Interviewer: The target is a DUF1033 family protein from Planococcus: MHEIFYTKGFEEPWWMLEGWEKDIRDQKSFDEFQEALAYFEERKKGMDQKFSSSKSKGQGAVAFWNEGDLAFCEECEENLQIYHGLLWTHNKKPINSF

The starting antibody Fv is: VH: EVQLVQSGAEVKKPGASVKVSCKASGYNFTYLAIHWVRQAPGQGLEWIGYIHPEDGDTTYRRKFQGRVTMTADTSTSTVYMELSSLRSEDTAVYYCARRRRSPTGLQYWGQGTLVTVSS VL: DVQVTQSPSSLSASVGDRVTITCRSSQSSEESFPDNAISWYLHKPGKAPQLLIYEDSTRASGVPDRFSGSGSGTDFTLTISSLQPEDFATYYCQQPDFSMRTFGQGTKVEIK

A model of the two together, with the target as the first chain:
Amino acid sequence: MHEIFYTKGFEEPWWMLEGWEKDIRDQKSFDEFQEALAYFEERKKGMDQKFSSSKSKGQGAVAFWNEGDLAFCEECEENLQIYHGLLWTHNKKPINSF
Amino acid sequence: EVQLVQSGAEVKKPGASVKVSCKASGYNFTYLAIHWVRQAPGQGLEWIGYIHPEDGDTTYRRKFQGRVTMTADTSTSTVYMELSSLRSEDTAVYYCARRRRSPTGLQYWGQGTLVTVSS
Amino acid sequence: DVQVTQSPSSLSASVGDRVTITCRSSQSSEESFPDNAISWYLHKPGKAPQLLIYEDSTRASGVPDRFSGSGSGTDFTLTISSLQPEDFATYYCQQPDFSMRTFGQGTKVEIK
Repeated sequence: MHEIFYTKGFEEPWWMLEGWEKDIRDQKSFDEFQEALAYFEERKKGMDQKFSSSKSKGQGAVAFWNEGDLAFCEECEENLQIYHGLLWTHNKKPINSF
Repeated sequence: EVQLVQSGAEVKKPGASVKVSCKASGYNFTYLAIHWVRQAPGQGLEWIGYIHPEDGDTTYRRKFQGRVTMTADTSTSTVYMELSSLRSEDTAVYYCARRRRSPTGLQYWGQGTLVTVSS
Repeated sequence: DVQVTQSPSSLSASVGDRVTITCRSSQSSEESFPDNAISWYLHKPGKAPQLLIYEDSTRASGVPDRFSGSGSGTDFTLTISSLQPEDFATYYCQQPDFSMRTFGQGTKVEIK
């Protein structure tokens, strides 16, 4: 099972720390690698056009952001950068390479 | 101000169970998980596991799997860690801790709870 | 499971000395982040641990600038540029493994 998540939160998608699933805003599942790849690349291309900054980890995790797009974190008592993420997993593990 | 306040010291016999509480304040209790860390005499810090209060999600270090249970009560903003089948090696100071909202570091710590297991 | 190993296990030093403690991760590239996010803690008996450094090199709020962290890959270092009387303590590194956390065995810094 291939899954591709769109996340929005205070951290890049590849951390997958406790509670990261609460940042998931959208997800899609695919049986076949090629379907997942086509969807992932299409979403990545679209997000590249929307955000000025990005960073990748491996082949299946990308963070996108606009510098200065901050939100107040009450628990931190500070404004933190908002990250938009794409995360591709296979059998619940991140895809690092093809 | 974020605060974690733990229950008082406990003395237990081998084979018993202990339940330590950690009351959180100064933030929305459901936003971040609470971790548990212990230190036995003469030993280093040892991570036990975490609980996320919103949905009760838990992960325990393999060493403690089957002996530890963590629960949360959102109405009182309190988490509990219960350790069963106690042995003398479980004598330790037990801490609850919460990470920074930005990744990884455990910034906020409870004052610690001494659990002594002796016959 | 990720393990981290500290070196040395203890050291003796005088006020004003430069102290260096190292932390080495056992992570493989397949199971870990490319950039390990090491945290460093100070711990004194009877007190809760205090976070000094997170994300390898970022000082926590209120931590004096004599504390610095560095490193990459599997090897990380905490440096105290000029040891003060309040710095005699045990120091721990800590690494995440997704939602889990692993502490090093500790380095005790003692007065010479």

Designer: Every structure and binding effect discussed here is computed, not measured.

Interviewer: Numbering each chain sequentially, the first step is heavy R99K. Arg99 forms salt bridges with target Glu11 and Glu18 and rests against Leu17. Could this swap weaken the interaction?

Designer: Yes, it is predicted to, and no reliable pose emerges. Lysine keeps the charge but probably cannot span both carboxylates as arginine's broad tip does.

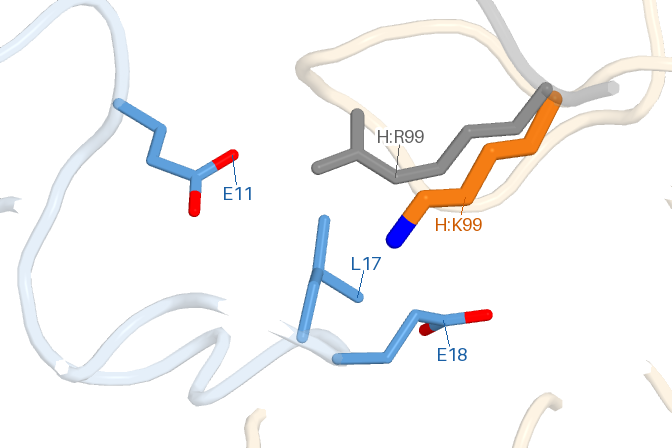
Heavy R99K, old side chain gray and new orange, with target Glu11, Leu17 and Glu18 in blue. Only one of the repeated predictions is pictured each time, with dashes for its possible hydrogen bonds; the text goes by what most predictions agree on, which may be fewer bonds.

Interviewer: Heavy Y50K/T104V and light F98L replace residues touching target Glu18, Trp15 and Met16, respectively. With these, would binding get stronger?

Designer: No, it is expected to weaken instead. The placement becomes uncertain. Losing two aromatic rings may cost packing, though no swap is isolated.

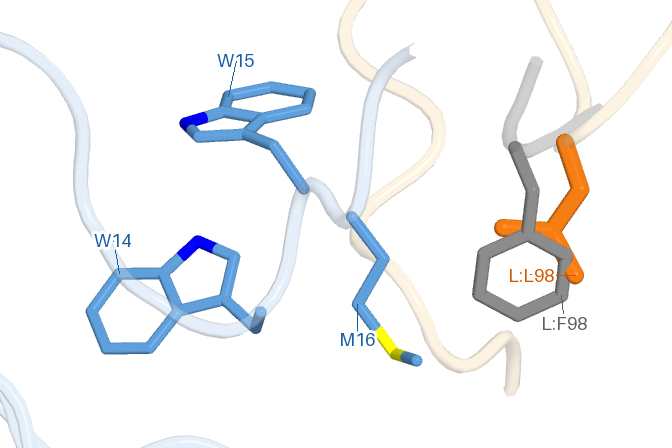
Light F98L with target Trp14, Trp15 and Met16.

Interviewer: Light Asp35 has no stable target contact. Does light D35A confer improved recognition?

Designer: Yes, predicted recognition improves greatly, making this the baseline. Ala35 nestles against target Trp15 and Lys57. The backbones of light Glu30 and Ser32 now hydrogen-bond to that lysine, and light Glu31 to the target's Gly58 backbone. A small, uncharged residue probably lets the loop settle where burying aspartate would be costly.

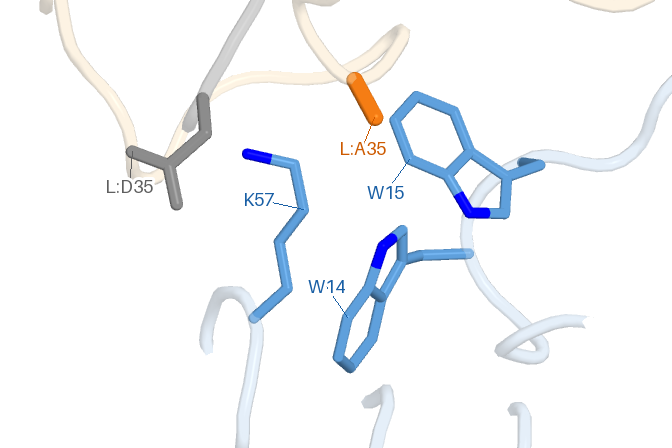
Light D35A, the old binder overlaid on the new pose, with target Trp14, Trp15 and Lys57.

Interviewer: Heavy Tyr27 touches target Glu75; heavy Arg101, target Phe10, Cys76 and Leu80; light Phe33, target Trp14, Lys57, Pro94 and Asn96. Is binding better with heavy Y27F/R101E and light F33W?

Designer: No, it is predicted to be far worse, with no dependable pose. Reversing a charge near acidic target residues could be responsible, as could crowding by tryptophan.

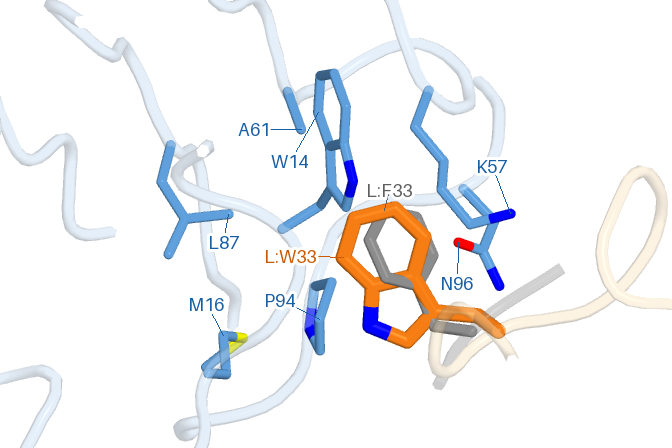
Light F33W with target Trp14, Lys57, Pro94 and Asn96.

Interviewer: Light E31L/F33D/P96L alters that same phenylalanine, the glutamate bonded to target Gly58, and a proline grazing target Leu17. Could it weaken the interaction?

Designer: Yes, a large loss is predicted, and the complex is unresolved. I suspect the charge replacing Phe33's ring, but all three may contribute.

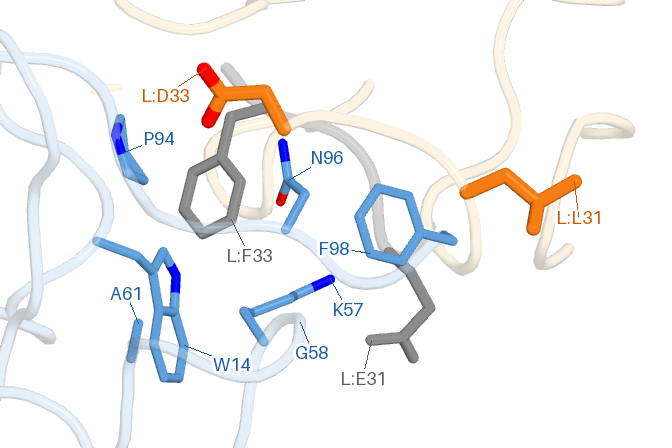
Light F33D and E31L with target Trp14, Lys57, Gly58 and Pro94.

Interviewer: Heavy His52 only brushes target Glu18 and Gly19. If the binder carried heavy H52Y, would binding get stronger?

Designer: No, modelled binding weakens. Tyr52 lies against target Gly19 and Lys22, so the contacts don't explain the loss.

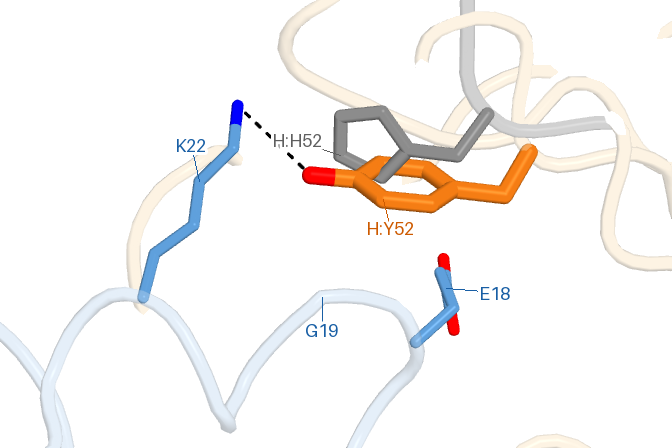
Heavy H52Y with target Glu18, Gly19 and Lys22.

Interviewer: Heavy Y31D/H52Y/S102G repeats that swap while replacing Tyr31, which touches target Glu75, and Ser102, which hydrogen-bonds to the target's Phe10 backbone. Does it improve recognition?

Designer: Yes, predicted recognition improves, and all three join the baseline. Tyr52 again meets target Gly19 and Lys22, Asp31 has no lasting contact, and Gly102 skims target Phe10, Glu11 and Leu17. Target Glu75 gains a salt bridge from heavy Arg98 and packing from heavy Arg101. Since H52Y alone loses ground, one or both companions probably help, perhaps by repositioning those arginines.

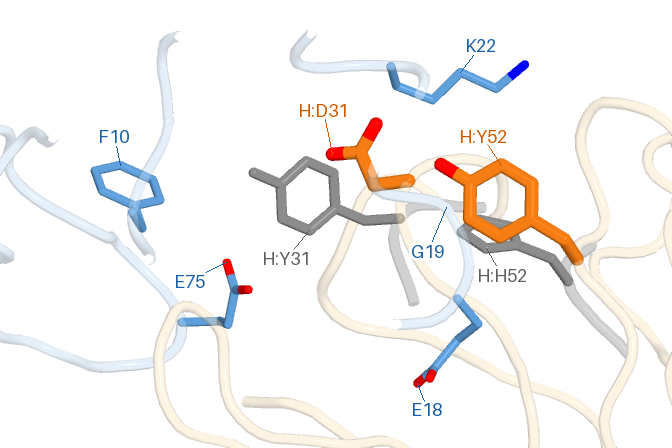
Heavy H52Y and Y31D with target Gly19, Lys22 and Glu75.

Interviewer: Heavy Asp55 has no regular partner. Heavy Arg101 pairs with target Glu75 and touches Phe10, Cys73 and Cys76, while light Phe33 contacts target Trp14, Lys57, Ala61 and Pro94. Is binding better with heavy D55I/R101S and light F33K?

Designer: No, far worse in the prediction, without a trustworthy pose. Removing two well-packed side chains together is the likely cause.

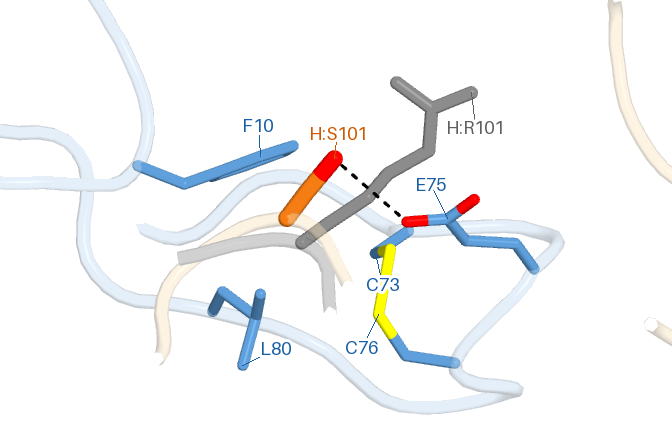
Heavy R101S with target Phe10, Cys73, Glu75 and Cys76.

Interviewer: Light Gln27 makes no consistent contact. Could light Q27M weaken the interaction?

Designer: Yes, that is the prediction. Met27 also stays unengaged. Heavy Thr30 gains a backbone hydrogen bond to target Lys22, while light Glu30 loses its bond to target Lys57, so the effect seems indirect.

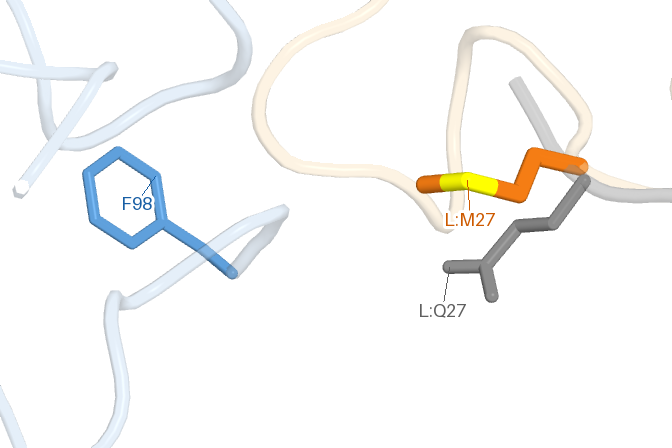
Light Q27M with the target's Phe98.

Interviewer: Heavy Y50L/Y52I/R98W replaces the rings against target Glu18, Gly19 and Lys22, plus the arginine paired with target Glu75. Would binding get stronger?

Designer: No, it is expected to weaken sharply. No clear pose forms, plausibly because flat packing surfaces and a salt bridge disappear together.

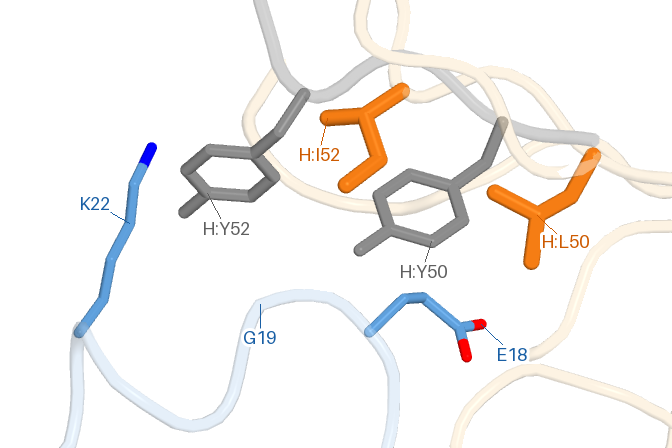
Heavy Y52I and Y50L with target Glu18, Gly19 and Lys22.

Interviewer: Heavy Pro103 lacks a stable contact in this baseline. Does heavy P103Y confer improved recognition?

Designer: No, computed recognition worsens. Tyr103 just reaches target Glu11 and Leu17. The heavy chain gains contacts with target Lys22 and Cys76, but light Glu30, Ser32 and Ala35 all release target Lys57. The bulkier ring may shift the binder.

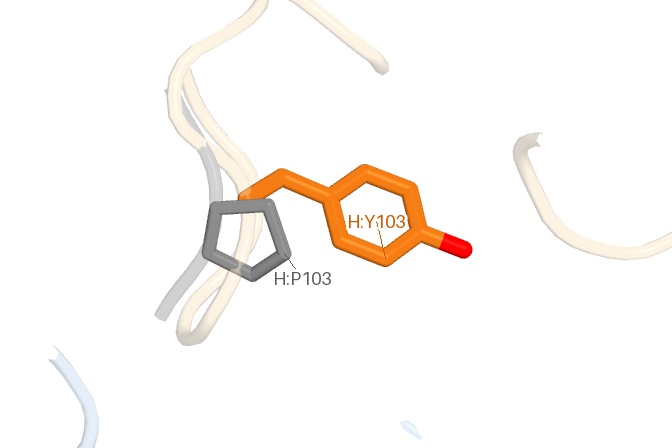
Heavy P103Y, with no target residue near enough to draw.

Interviewer: Light Pro96 grazes target Trp15 and Leu17. Does the binder bind better with light P96Y?

Designer: No, it is predicted to bind worse. Tyr96 presses on both and hydrogen-bonds to the target backbone at Trp15 and Met16. However, light Glu30 and Ser32 lose target Lys57, and light Ser99 loses target Glu18, which may outweigh the gains.

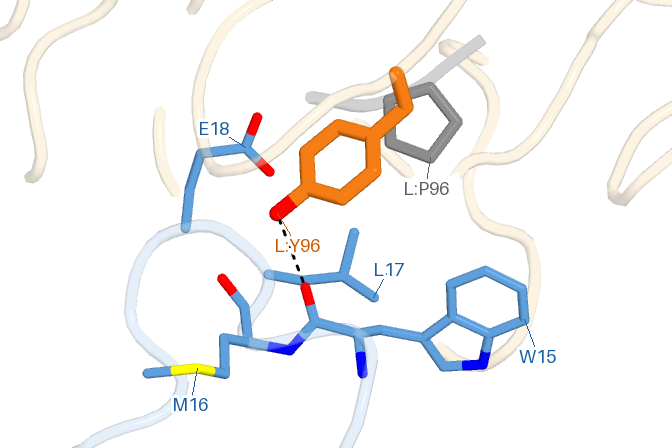
Light P96Y with target Trp15, Met16, Leu17 and Glu18.

Interviewer: Light Asp56 has no persistent partner. Could light D56E weaken the interaction?

Designer: Yes, modelled binding drops. Glu56 finds no partner either, and heavy Gly102 gains a backbone hydrogen bond to target Glu11, leaving the decline unexplained.

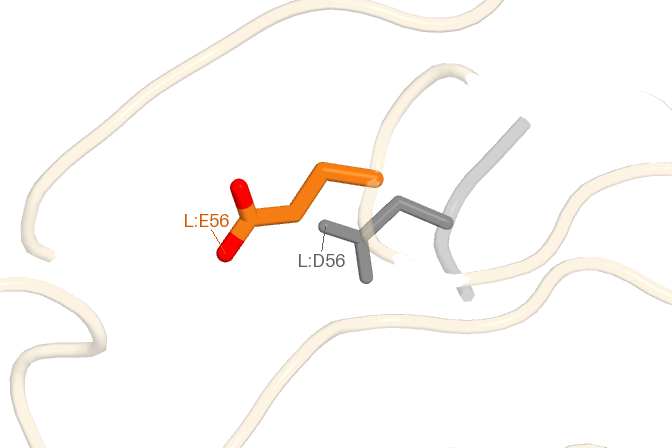
Light D56E, with no target residue within drawing range.

Interviewer: Heavy Glu54 pairs with target Lys22, light Ser32's backbone bonds to target Lys57, and light Ser99 touches target Glu18. With heavy E54D and light S32G/S99N, would binding get stronger?

Designer: Yes, it is predicted to, and this becomes the baseline. Asp54 keeps the salt bridge and Asn99 the packing. Gly32 merely brushes target Lys57 and Asn96, and light Glu30 loses its bond to that lysine. These contacts don't account for the gain, and no single swap earns the credit.

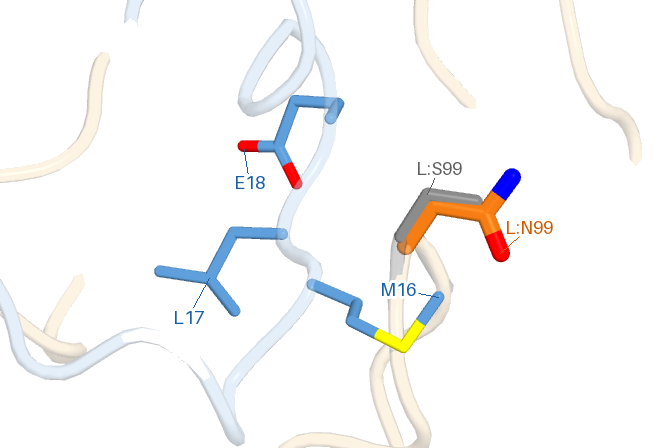
Light S99N with target Met16, Leu17 and Glu18.

Interviewer: Light Pro34 has no firm contact, light Asn36 skims target Trp15, and light Pro96 now rests on it. Does light P34G/N36S/P96Y improve recognition?

Designer: No, predicted recognition worsens. Gly34 grazes target Pro94 and Asn96, Ser36 still skims the tryptophan, and Tyr96 again bonds to the target backbone. Despite gains elsewhere, heavy Arg99 loses its salt bridge to target Glu18, and heavy Tyr52 and Asp54 their packing on target Lys22. The new tyrosine may again displace other contacts.

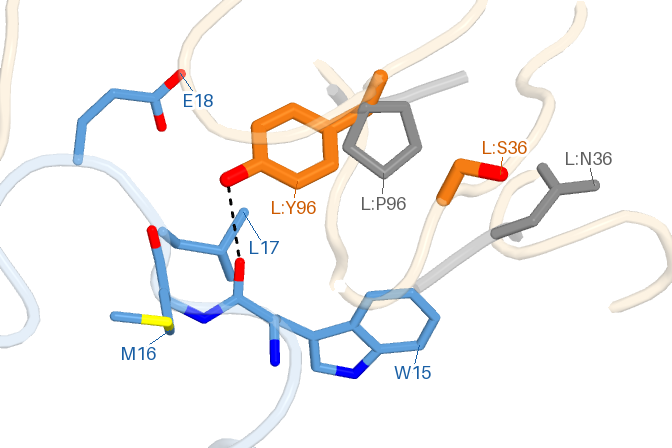
Light P96Y and N36S with target Trp15, Met16, Leu17 and Glu18.

Interviewer: Heavy Pro103 now sits against target Glu11 and Trp15, light Asn36 brushes that tryptophan, and light Phe98 contacts target Met16 and Pro94. Is binding better with heavy P103Y and light N36S/F98D?

Designer: No, computed binding is far worse. Tyr103 and Ser36 make only glancing contact, and Asp98 has no stable partner. Heavy Arg100 gains a salt bridge to target Glu78, but heavy Arg99 loses its bridge to target Glu18. Both the added bulk and the charge beside a nonpolar patch may hurt.

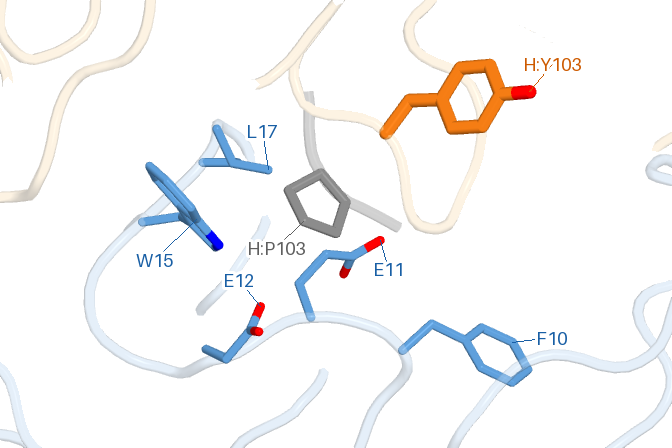
Heavy P103Y with target Glu11, Trp15 and Leu17.

Interviewer: Heavy His35 hydrogen-bonds to target Glu18, light Gly32 grazes target Lys57 and Asn96, and light Phe33 lies among target Trp14, Lys57, Ala61, Pro94 and Asn96. Could heavy H35N with light G32L/F33I weaken the interaction?

Designer: Yes, severely, according to the prediction, which gives no settled pose. Asparagine may miss the hydrogen bond, and isoleucine may replace a flat ring poorly.

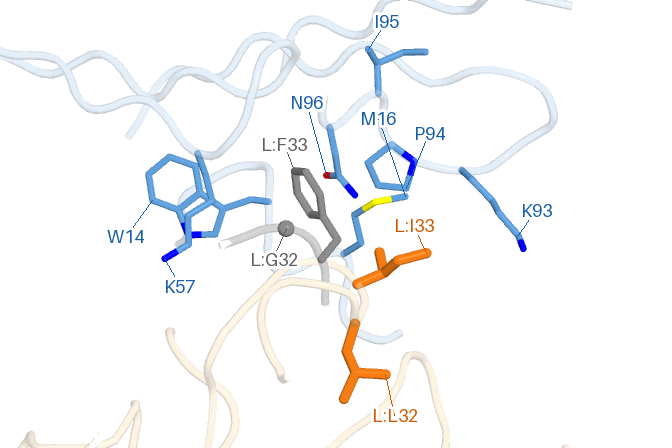
Light F33I and G32L with target Trp14, Lys57, Pro94 and Asn96.

Interviewer: If the binder carried heavy P103Y alone, replacing the proline against target Glu11 and Trp15, would binding get stronger?

Designer: No, it is predicted to weaken greatly. Tyr103 scarcely reaches target Glu11. Heavy Arg100 gains contacts, but heavy Arg101 leaves target Cys76, and light Ser29 and Ala35 leave target Lys57. This step isolates the tyrosine, which seems too large here.

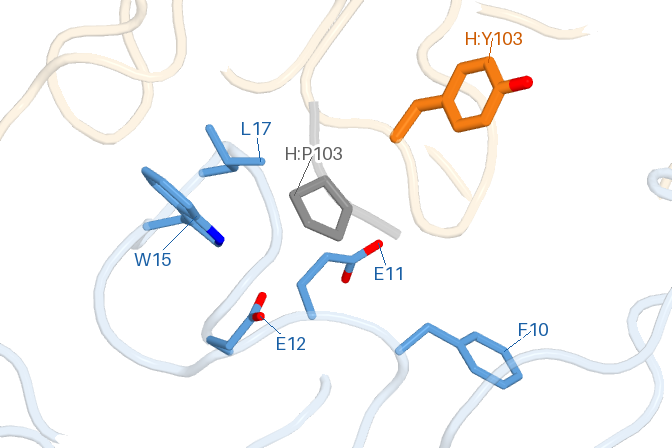
Heavy P103Y with target Phe10, Glu11 and Trp15.

Interviewer: Which design comes out best?

Designer: The one carrying heavy Y31D/H52Y/E54D/S102G and light S32G/D35A/S99N. Its interface is confidently modelled, and its predicted binding is far better than at the start: VH: EVQLVQSGAEVKKPGASVKVSCKASGYNFTDLAIHWVRQAPGQGLEWIGYIYPDDGDTTYRRKFQGRVTMTADTSTSTVYMELSSLRSEDTAVYYCARRRRGPTGLQYWGQGTLVTVSS VL: DVQVTQSPSSLSASVGDRVTITCRSSQSSEEGFPANAISWYLHKPGKAPQLLIYEDSTRASGVPDRFSGSGSGTDFTLTISSLQPEDFATYYCQQPDFNMRTFGQGTKVEIK

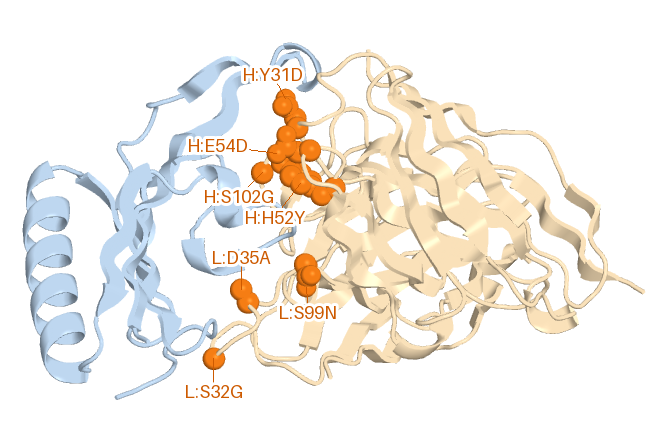
The final complex, target pale blue and binder pale orange, with side chains that differ from the start as orange spheres.

Interviewer: What does this target want from a binder?

Designer: The predictions favor arginines facing its glutamates: heavy Arg99 at target Glu11 and Glu18, light Arg101 at target Glu18, and heavy Arg98 and Arg101 at target Glu75. Heavy His35 and Tyr50 also surround target Glu18, while an acid at heavy 54 meets target Lys22.

Around target Trp14, Trp15 and Met16, they favor nonpolar packing from light Phe33 and Phe98, although those rings only ever change alongside other swaps. The clearest gain comes from a small, neutral alanine at light 35, and compact proline suits heavy 103.

They disfavor lysine at heavy 99 and tyrosine at heavy 103 or light 96. Avoid bulk that adds local contacts while loosening the hold on target Lys57 or Glu18.